The target was a bacterial HNH endonuclease.

Target sequence: MTTTTSDFRNELIRLLAKAQEFGFIAVDINAGQIHRRVGDYPGKDHRMPACCAAMLGTMTLDDEIVVQPPSGKGARLTIRYRLPRPPVK

Starting antibody Fv, numbered sequentially along each chain: VH: QVQLQESGPGLVKPSETLSVTCTVSGGSESISPYAWGWIRQPPGKGLEWIGSISFDGLIDYNPSLKSRVTISVDTSKNQFSLKLSSVTAADTAVYYCARLINDSIRFYEKNSDPYKEHWGQGTLVTVSS VL: DIQMTQSPSTLSASVGDSVTITCRASQSVLSYLAWYQQKPGKAPKLLIYKASTLQSGVPSRFSGSGSGTEFTLTISSLQPDDFATYYCQQGLDPPWTFGQGTKLEIK

A model of the two together, with the target as the first chain:
């Protein structure tokens, strides 16, 4: 039952790759936008902590948290991801 | 230099489907790398966001209209379209298409040029018998 | 939905005055707040995004401030071209709701 975190990570990677294809040098992404694309958000069956964990776990040293919600794991979490992404190891 | 032009029938009968098409032209700016939206304004009233398509293809609708609205895109023609079914007089409005800057996924371009929001001139659609 | 409430609904002012229009959100929108100007028969024109960033080509007499739930648009040294209706819009969560508008009239 770990597919939910993997779904959020895969969706984040898809968005970053698409932004990179268009030649953007950075993108700010908020957790709510990831969760809406995966599903069940907005709604009562939230998996926002898993979404935020996937977002934080995808950060490199060049990335930046631009909005930290009070809980640290809320829908308002916003991370600036630098592009292009380094190769996945 | 991007231009947006709305087109479609200006008069629609009650219970029928309202349809407007936005044609995007000008320079190298295409639909694919941007967010695009539909906004309407009833005569003498405020602005209402109808729906939009994000750079990655996600379509969002205003919940108040979601059961009746469809937005579609044809990237080969640089067009996106709005359909609103089962219309009433309350749907009489000026309909605008726009290239949106207020997508909550914020992109940063290489040149640091300001990303500019652009609106079409609007087209009045009247719902009347 | 995040409700956006503007005040005042109508504002009368003279050329050369400074005016302030307020926009309040029903819940925090962080700094994802835009201000638009609209003249009769025309499409809205973006003035300010991200609460305080002027769009390219907008005169510096326009300024925006605020964050969270309270935002202001200030127009200093009003010019004849500034008499219009002004809307705020939140850009954090859909639906991308607008305020009801503030009509700035010459007097």
């Amino acid at each position: 039952m770990t597919t939910t975190t993997s779904d959020f990570r895969n969706e984040l990677i898809r968005l970053l790759a698409k932004a990179q294809e268009f030649g953007f040098i950075a993108v700010d992404i908020n957790a709510g936008q990831i969760h809406r694309r995966v599903g069940d958000y907005p709604g009562k069956d939230h998996r926002m902590p898993a979404c935020c964990a996937a977002m934080l776990g995808t950060m490199t040293l060049d990335d930046e948290i631009v909005v930290q919600p009070p809980s640290g794991k809320g829908a308002r979490l916003t991370i600036r991801y630098r592009l292009p992404r380094p190769p996945v190891k | 230099q991007v231009q947006l032009q709305e087109s479609g029938p200006g008069l629609v009968k009650p219970s029928e489907t309202l349809s407007v098409t936005c044609t995007v032209s000008g320079g190298s700016e295409s639909i694919s790398p941007y967010a695009w939206g539909w906004i309407r304004q009833p005569p003498g009233k405020g602005l209402e966001w109808i729906g939009s398509i994000s750079f990655d293809g996600l379509i969002d609708y205003n919940p108040s209209l979601k059961s009746r609205v469809t937005i579609s895109v044809d990237t080969s023609k640089n067009q996106f379209s709005l359909k609103l079914s089962s219309v009433t007089a309350a749907d009489t409005a000026v309909y605008y298409c726009a290239r949106l800057i207020n997508d909550s996924i914020r992109f940063y371009e290489k040149n640091s040029d300001p990303y500019k929001e652009h609106w079409g001139q609007g087209t009045l659609v009247t719902v009347s018998s | 939905d995040i409700q956006m409430t503007q005040s005042p609904s109508t504002l009368s002012a003279s050329v050369g005055d400074s005016v302030t229009i307020t926009c309040r959100a029903s819940q925090s929108v962080l700094s994802y707040l835009a201000w638009y100007q609209q003249k009769p028969g025309k499409a809205p024109k973006l003035l300010i995004y991200k609460a305080s960033t002027l769009q390219s080509g907008v005169p510096s007499r326009f300024s925006g401030s605020g964050s969270g739930t309270e935002f202001t648009l200030t127009i200093s040294s009003l010019q004849p071209d500034d008499f219009a209706t002004y809307y705020c819009q939140q850009g954090l969560d859909p639906p991308w709701t607008f305020g009801q508008g503030t009509k700035l009239e010459i007097k």

The structures and binding effects described here were computed, and experiments might show otherwise.

The first trial combined heavy-chain R106Y and Y108T, and the variant was expected to bind more weakly than the starting design, which remained the reference. Heavy-chain Y108, in CDR-H3, had paired its backbone with target strand residues I25 and A26, while also lying against D28 and R80 and hydrogen-bonding to both. Threonine only grazed A26. Since position 106 kept its backbone hydrogen bond to target D28, the change at 108 was the likelier cause.

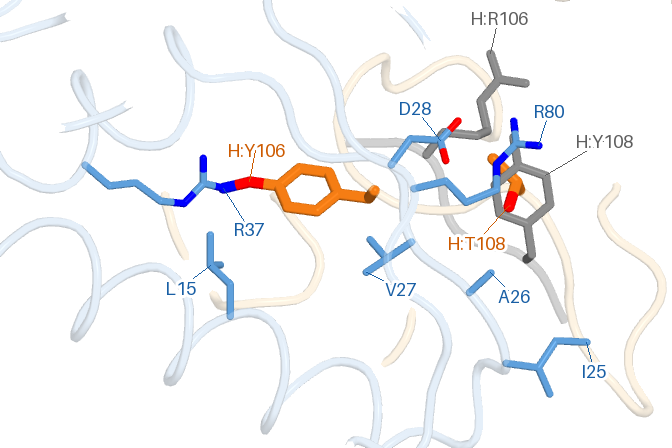
Heavy-chain R106Y and Y108T near target I25, A26, D28 and R80, with old side chains gray, new ones orange and target residues blue. Only one of the repeated predictions is pictured each time, with dashes for its possible hydrogen bonds; some don't hold up in repeat predictions, and the text doesn't count them.

Heavy-chain S54L, F107P and E109S together gave a likely better binder than the reference. In CDR-H2, L54 gave up the serine's hydrogen bond to target R37. In CDR-H3, P107 and S109 still touched target F24, although proline no longer reached A19 or V27. Heavy-chain S104 gained a backbone hydrogen bond to target N30, heavy-chain F55 reached F24, and light-chain Y32 met V67, while contacts with R36 lapsed. Proline may have shaped the loop for strand pairing, but its effect was not isolated. This variant became the reference.

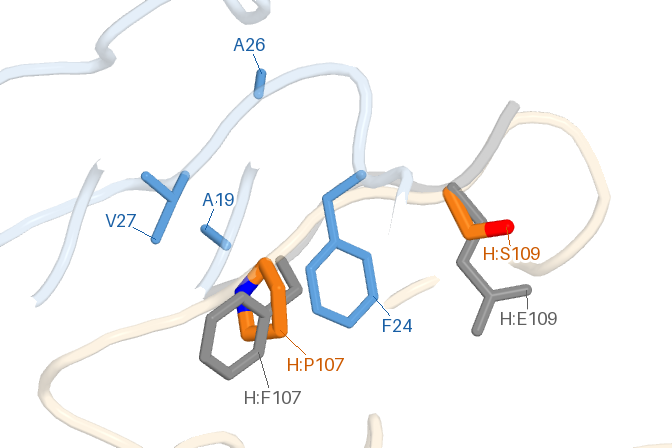
Heavy-chain F107P and E109S with target A19, F24, A26 and V27.

With heavy-chain Y108Q, the binder was predicted to hold the target far less avidly, and the substitution was dropped. Glutamine preserved the backbone bonds to target I25 and A26 but lost the packing and hydrogen bonds with D28 and R80. This single change suggested that the tyrosine's ring and hydroxyl contributed much beyond backbone pairing.

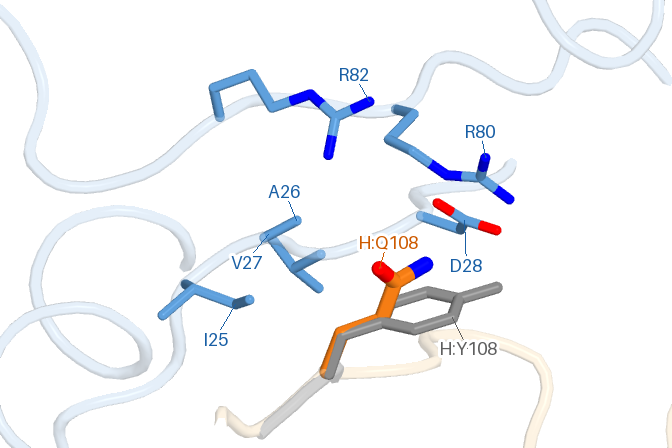
Heavy-chain Y108Q with target I25, A26, D28 and R80.

According to the model, heavy-chain F55M and Y108W with light-chain L30F greatly diminished binding, so the reference stood. Heavy-chain F55 had rested on target helix residues L15, K18, A19 and F22, heavy-chain Y108 had engaged the strands, and light-chain L30 had only brushed target V67. The variant could not be placed reliably on the target, leaving no new contacts to explain the loss.

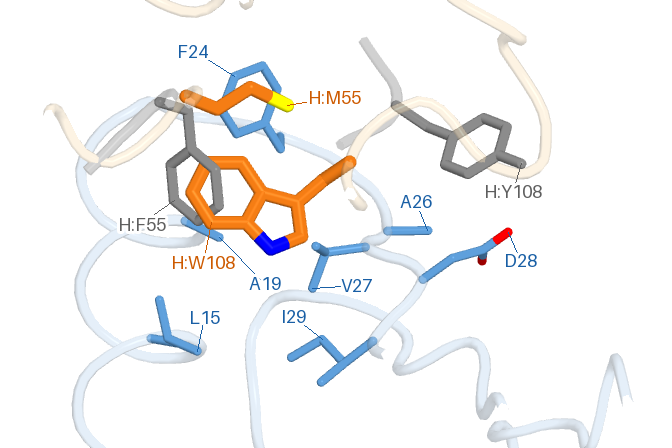
Heavy-chain F55M and Y108W, laid onto the reference pose, with target L15, A19, F24, A26 and D28.

The variant carrying heavy-chain I105F and R106K showed a predicted affinity loss and was set aside. F105 kept the isoleucine's contacts with target L15 and Q33 and added I29 and R37, while K106 retained the backbone bond to target D28 and packed against it. Heavy-chain F55 lost target F24, but the otherwise broader contacts did not readily explain the result.

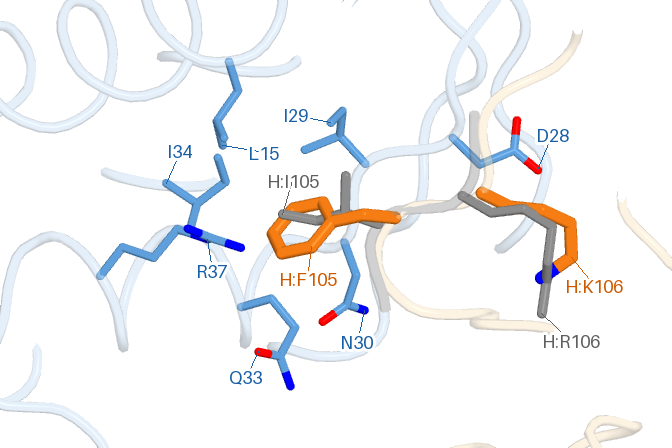
Heavy-chain I105F and R106K with target L15, D28, I29, Q33 and R37.

Light-chain P94D, in CDR-L3, was computed to be unfavorable for binding and was not kept. Both residues made only marginal contact with target R36, and the new carboxylate formed no salt bridge to it. The contacts offered no explanation, though losing proline's rigidity may have mattered.

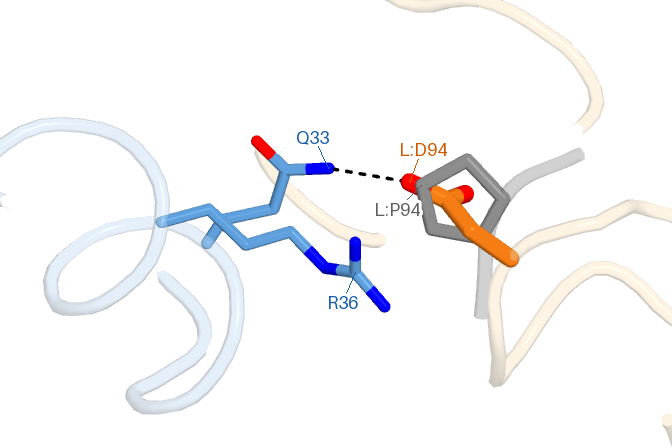
Light-chain P94D with target Q33 and R36.

The next trial paired heavy-chain L58F with light-chain L30Y, and this variant was expected to bind more tightly than the reference. In CDR-H2, leucine had touched only target R37, whereas phenylalanine covered R36 as well, consistent with the tendency of aromatic rings to lie against arginines. Light-chain Y30 found no stable contact. Heavy-chain D60 recovered a salt bridge to target R36 and heavy-chain F55 reached V27, while heavy-chain S109 left F24. Both substitutions entered the reference, their separate contributions unresolved.

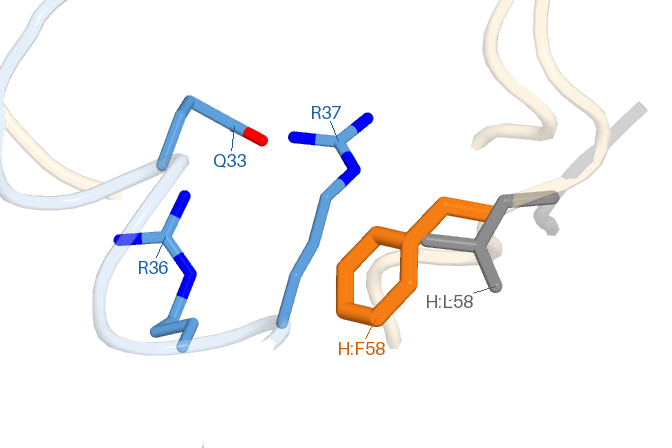
Heavy-chain L58F with target Q33, R36 and R37.

Heavy-chain L54E with light-chain Q27Y and S28W produced what was likely a much poorer binder, and none was retained. In CDR-L1, Y27 replaced a hydrogen bond to target R76 with simple packing, and W28 lost the serine's faint contact with that arginine. Heavy-chain E54 formed no salt bridge with nearby target R37. Light-chain K50 also came close to target R80, a potentially repulsive pairing that may have added to the loss.

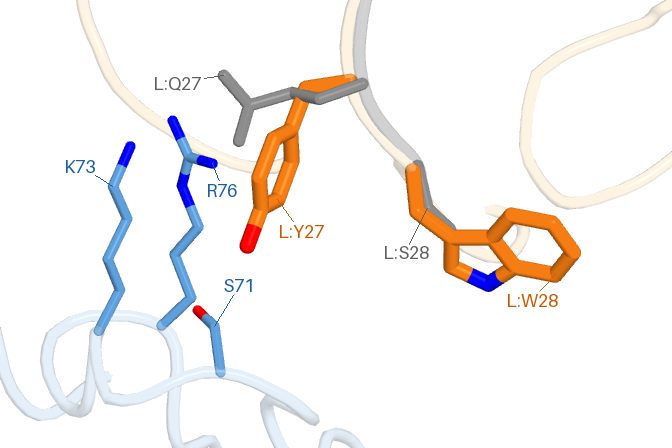
Light-chain Q27Y and S28W with target S71, K73 and R76, the reference laid onto the new pose.

With heavy-chain R106V, the binder was predicted to bind about as before, and the reference kept arginine. Valine maintained the backbone bond to target D28 and packed against it, although a few CDR-H2 contacts lapsed. Position 106 thus appeared to act mainly through its backbone, with little need for a positive charge.

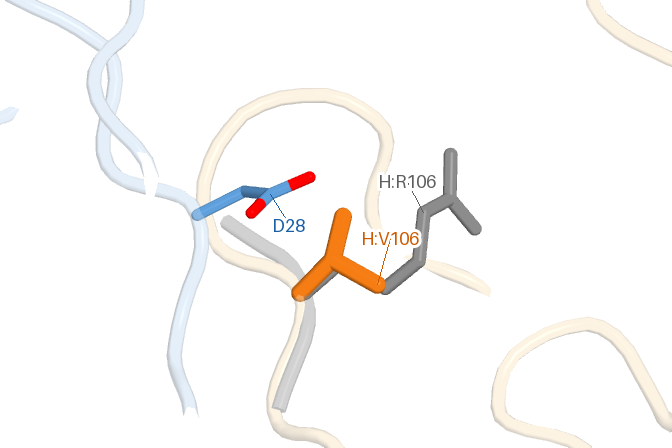
Heavy-chain R106V with target D28.

The model indicated that heavy-chain I105F and Y108R with light-chain P94V had little net effect on binding, leaving the reference unchanged. Heavy-chain R108 kept the strand pairing and packed against target A26 and R80, but lost the hydrogen bonds to D28 and R80 and brought like charges together. Heavy-chain S104 lost its hydrogen bonds too. Heavy-chain F105 again added target I29 and R37, and light-chain V94 stayed against R36. The contacts did not clearly explain why the losses were tolerated.

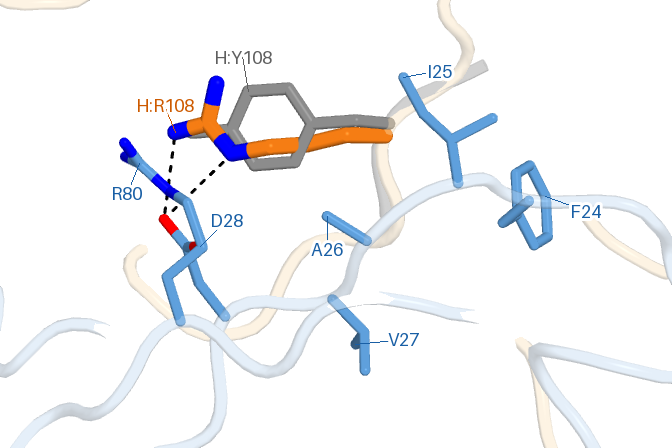
Heavy-chain Y108R with target I25, A26, D28 and R80.

Heavy-chain F58Q and S104G led to a predicted loss of affinity and were discarded. Q58 touched target R37 but no longer R36. G104 preserved the backbone bond to target N30 but lost the serine's packing on N30 and Q33 and its hydrogen bond to Q33. Heavy-chain D60 also let go of Q33 and R36, so thinner coverage of this target helix was a plausible cause.

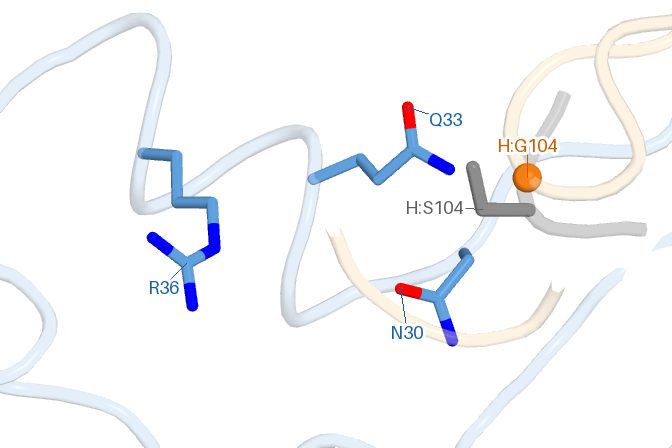
Heavy-chain S104G with target N30, Q33 and R36.

The combination of heavy-chain D60E, S104L and K110P was modelled as unfavorable for binding and was not carried forward. E60 kept the salt bridge to target R36 but not the hydrogen bond to Q33, and P110 touched target I25 as lysine had. The largest change was at 104, where leucine lost the bonds to target N30 and Q33 and merely skimmed the surface. A branched hydrophobic side chain may have fitted this polar site poorly.

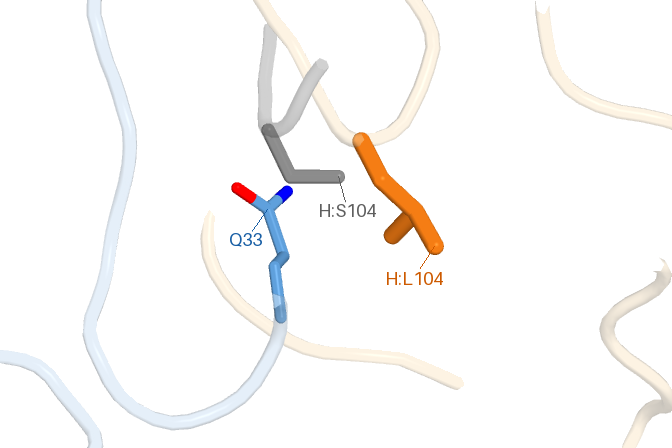
Heavy-chain S104L with target Q33, the reference laid onto the new pose.

The heavy-chain S104Q variant was expected to bind more tightly than the reference, and replaced it. Glutamine kept the backbone bond to target N30 and the packing on N30 and Q33, though not the hydrogen bond to Q33. Heavy-chain I105 gained target R37, while CDR-H2 lost contacts with V27, Q33 and R36. A longer polar side chain may have suited the site, but the contacts alone did not account for the gain.

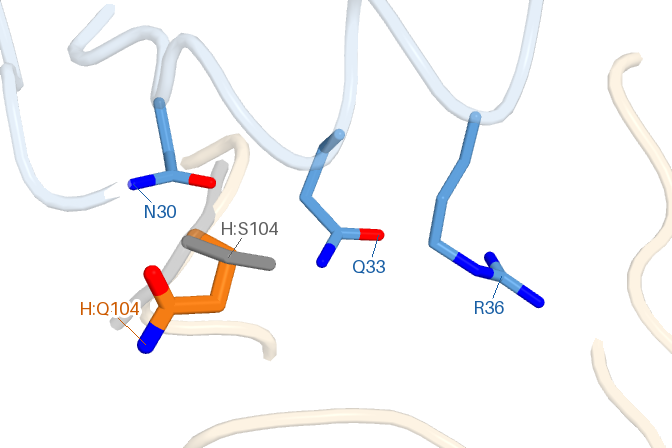
Heavy-chain S104Q with target N30, Q33 and R36.

Heavy-chain R106Y, Y108L and S109T made a likely poorer binder, and the reference was retained. CDR-H3 appeared to slip in register: Y106 took over the former contacts of Y108 with target I25, A26, D28 and R80, leaving L108 against I25 and T109 away from F24. Heavy-chain I105 lost target L15 and R37, a possible cost of placing a different tyrosine in the same site.

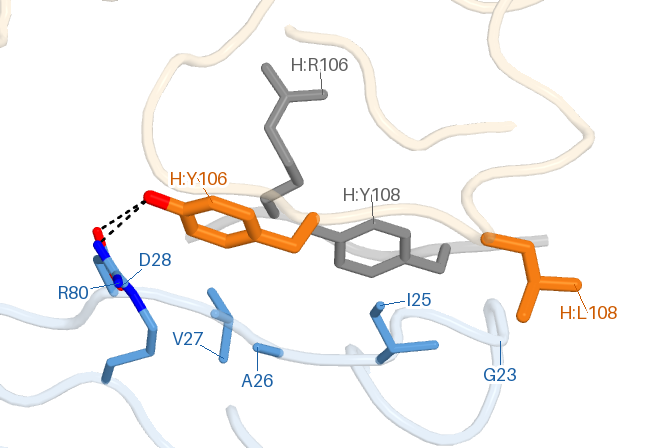
Heavy-chain R106Y and Y108L with target I25, A26, D28 and R80, the reference laid onto the new pose.

With heavy-chain S32K and F58N, predicted binding stayed much as before, and neither was adopted. In CDR-H1, where serine had lacked a stable contact, K32 hydrogen-bonded to the backbone of target G23 and touched F24. N58 stayed against target R37, and the salt bridge to R36 passed from heavy-chain D60 to light-chain D93. Either the ring at 58 was dispensable here or the new contacts offset its removal.

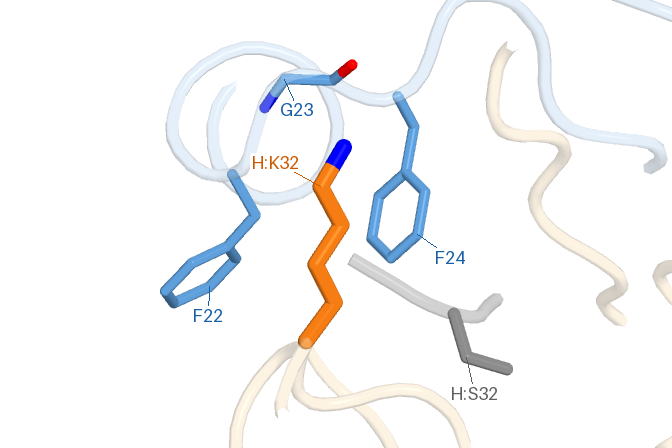
Heavy-chain S32K with target F22, G23 and F24, the reference laid onto the new pose.

By the model's account, heavy-chain P33R and F55L left binding essentially unchanged, and the reference stood. L55 touched only target F22, giving up the phenylalanine's contacts with L15, K18, A19 and F24. Where proline had hardly reached target F24, R33 packed against F22 and F24 and hydrogen-bonded to the F22 backbone. Heavy-chain Q104 also gained hydrogen bonds to target Q33 and R36, so gains and losses may have cancelled.

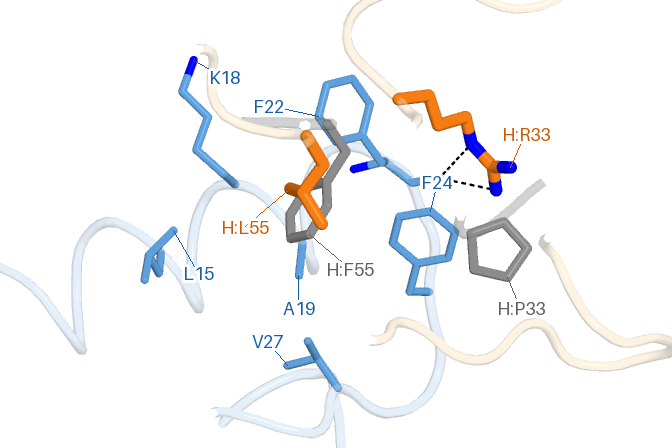
Heavy-chain P33R and F55L with target L15, K18, A19, F22 and F24.

The best design overall carried heavy-chain S54L, L58F, S104Q, F107P and E109S with light-chain L30Y. It was predicted to bind far better than the starting design, with a confidently modelled interface.

Final sequence: VH: QVQLQESGPGLVKPSETLSVTCTVSGGSESISPYAWGWIRQPPGKGLEWIGSILFDGFIDYNPSLKSRVTISVDTSKNQFSLKLSSVTAADTAVYYCARLINDQIRPYSKNSDPYKEHWGQGTLVTVSS VL: DIQMTQSPSTLSASVGDSVTITCRASQSVYSYLAWYQQKPGKAPKLLIYKASTLQSGVPSRFSGSGSGTEFTLTISSLQPDDFATYYCQQGLDPPWTFGQGTKLEIK

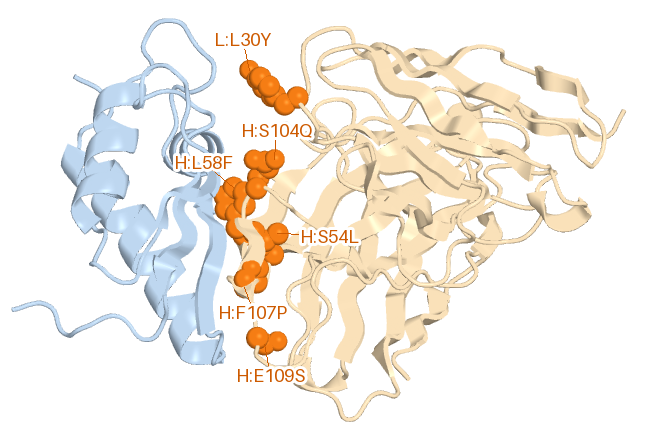
The final complex, with the target pale blue, the binder pale orange and side chains that differ from the start as orange spheres.

Overall, the predictions favored a CDR-H3 that paired its backbone with the target strand from I25 to N30 through heavy-chain positions 104, 106 and 108. Glutamine was preferred at 104, arginine or valine served at 106, and tyrosine at 108 engaged target D28 and R80. Isoleucine at 105 covered target L15, Q33 and R37, with proline at 107 and serine at 109 beside F24. In CDR-H2, the favored design placed hydrophobic F55 against target L15, K18, A19 and F24, F58 against R37, and acidic D56 and D60 opposite R14, R37 and R36, although each ring could be replaced when CDR-H1 gained contacts. The light chain contributed Y30 against target R76, D93 bonded to Q33 and P94 beside R36.

The predictions argued most directly against glutamine at heavy-chain 108 and aspartate at light-chain 94. Combined substitutions also cautioned against other replacements of heavy-chain Y108 (only the arginine-containing variant held level), glycine or leucine at heavy-chain 104, and bulky aromatics at light-chain 27 and 28.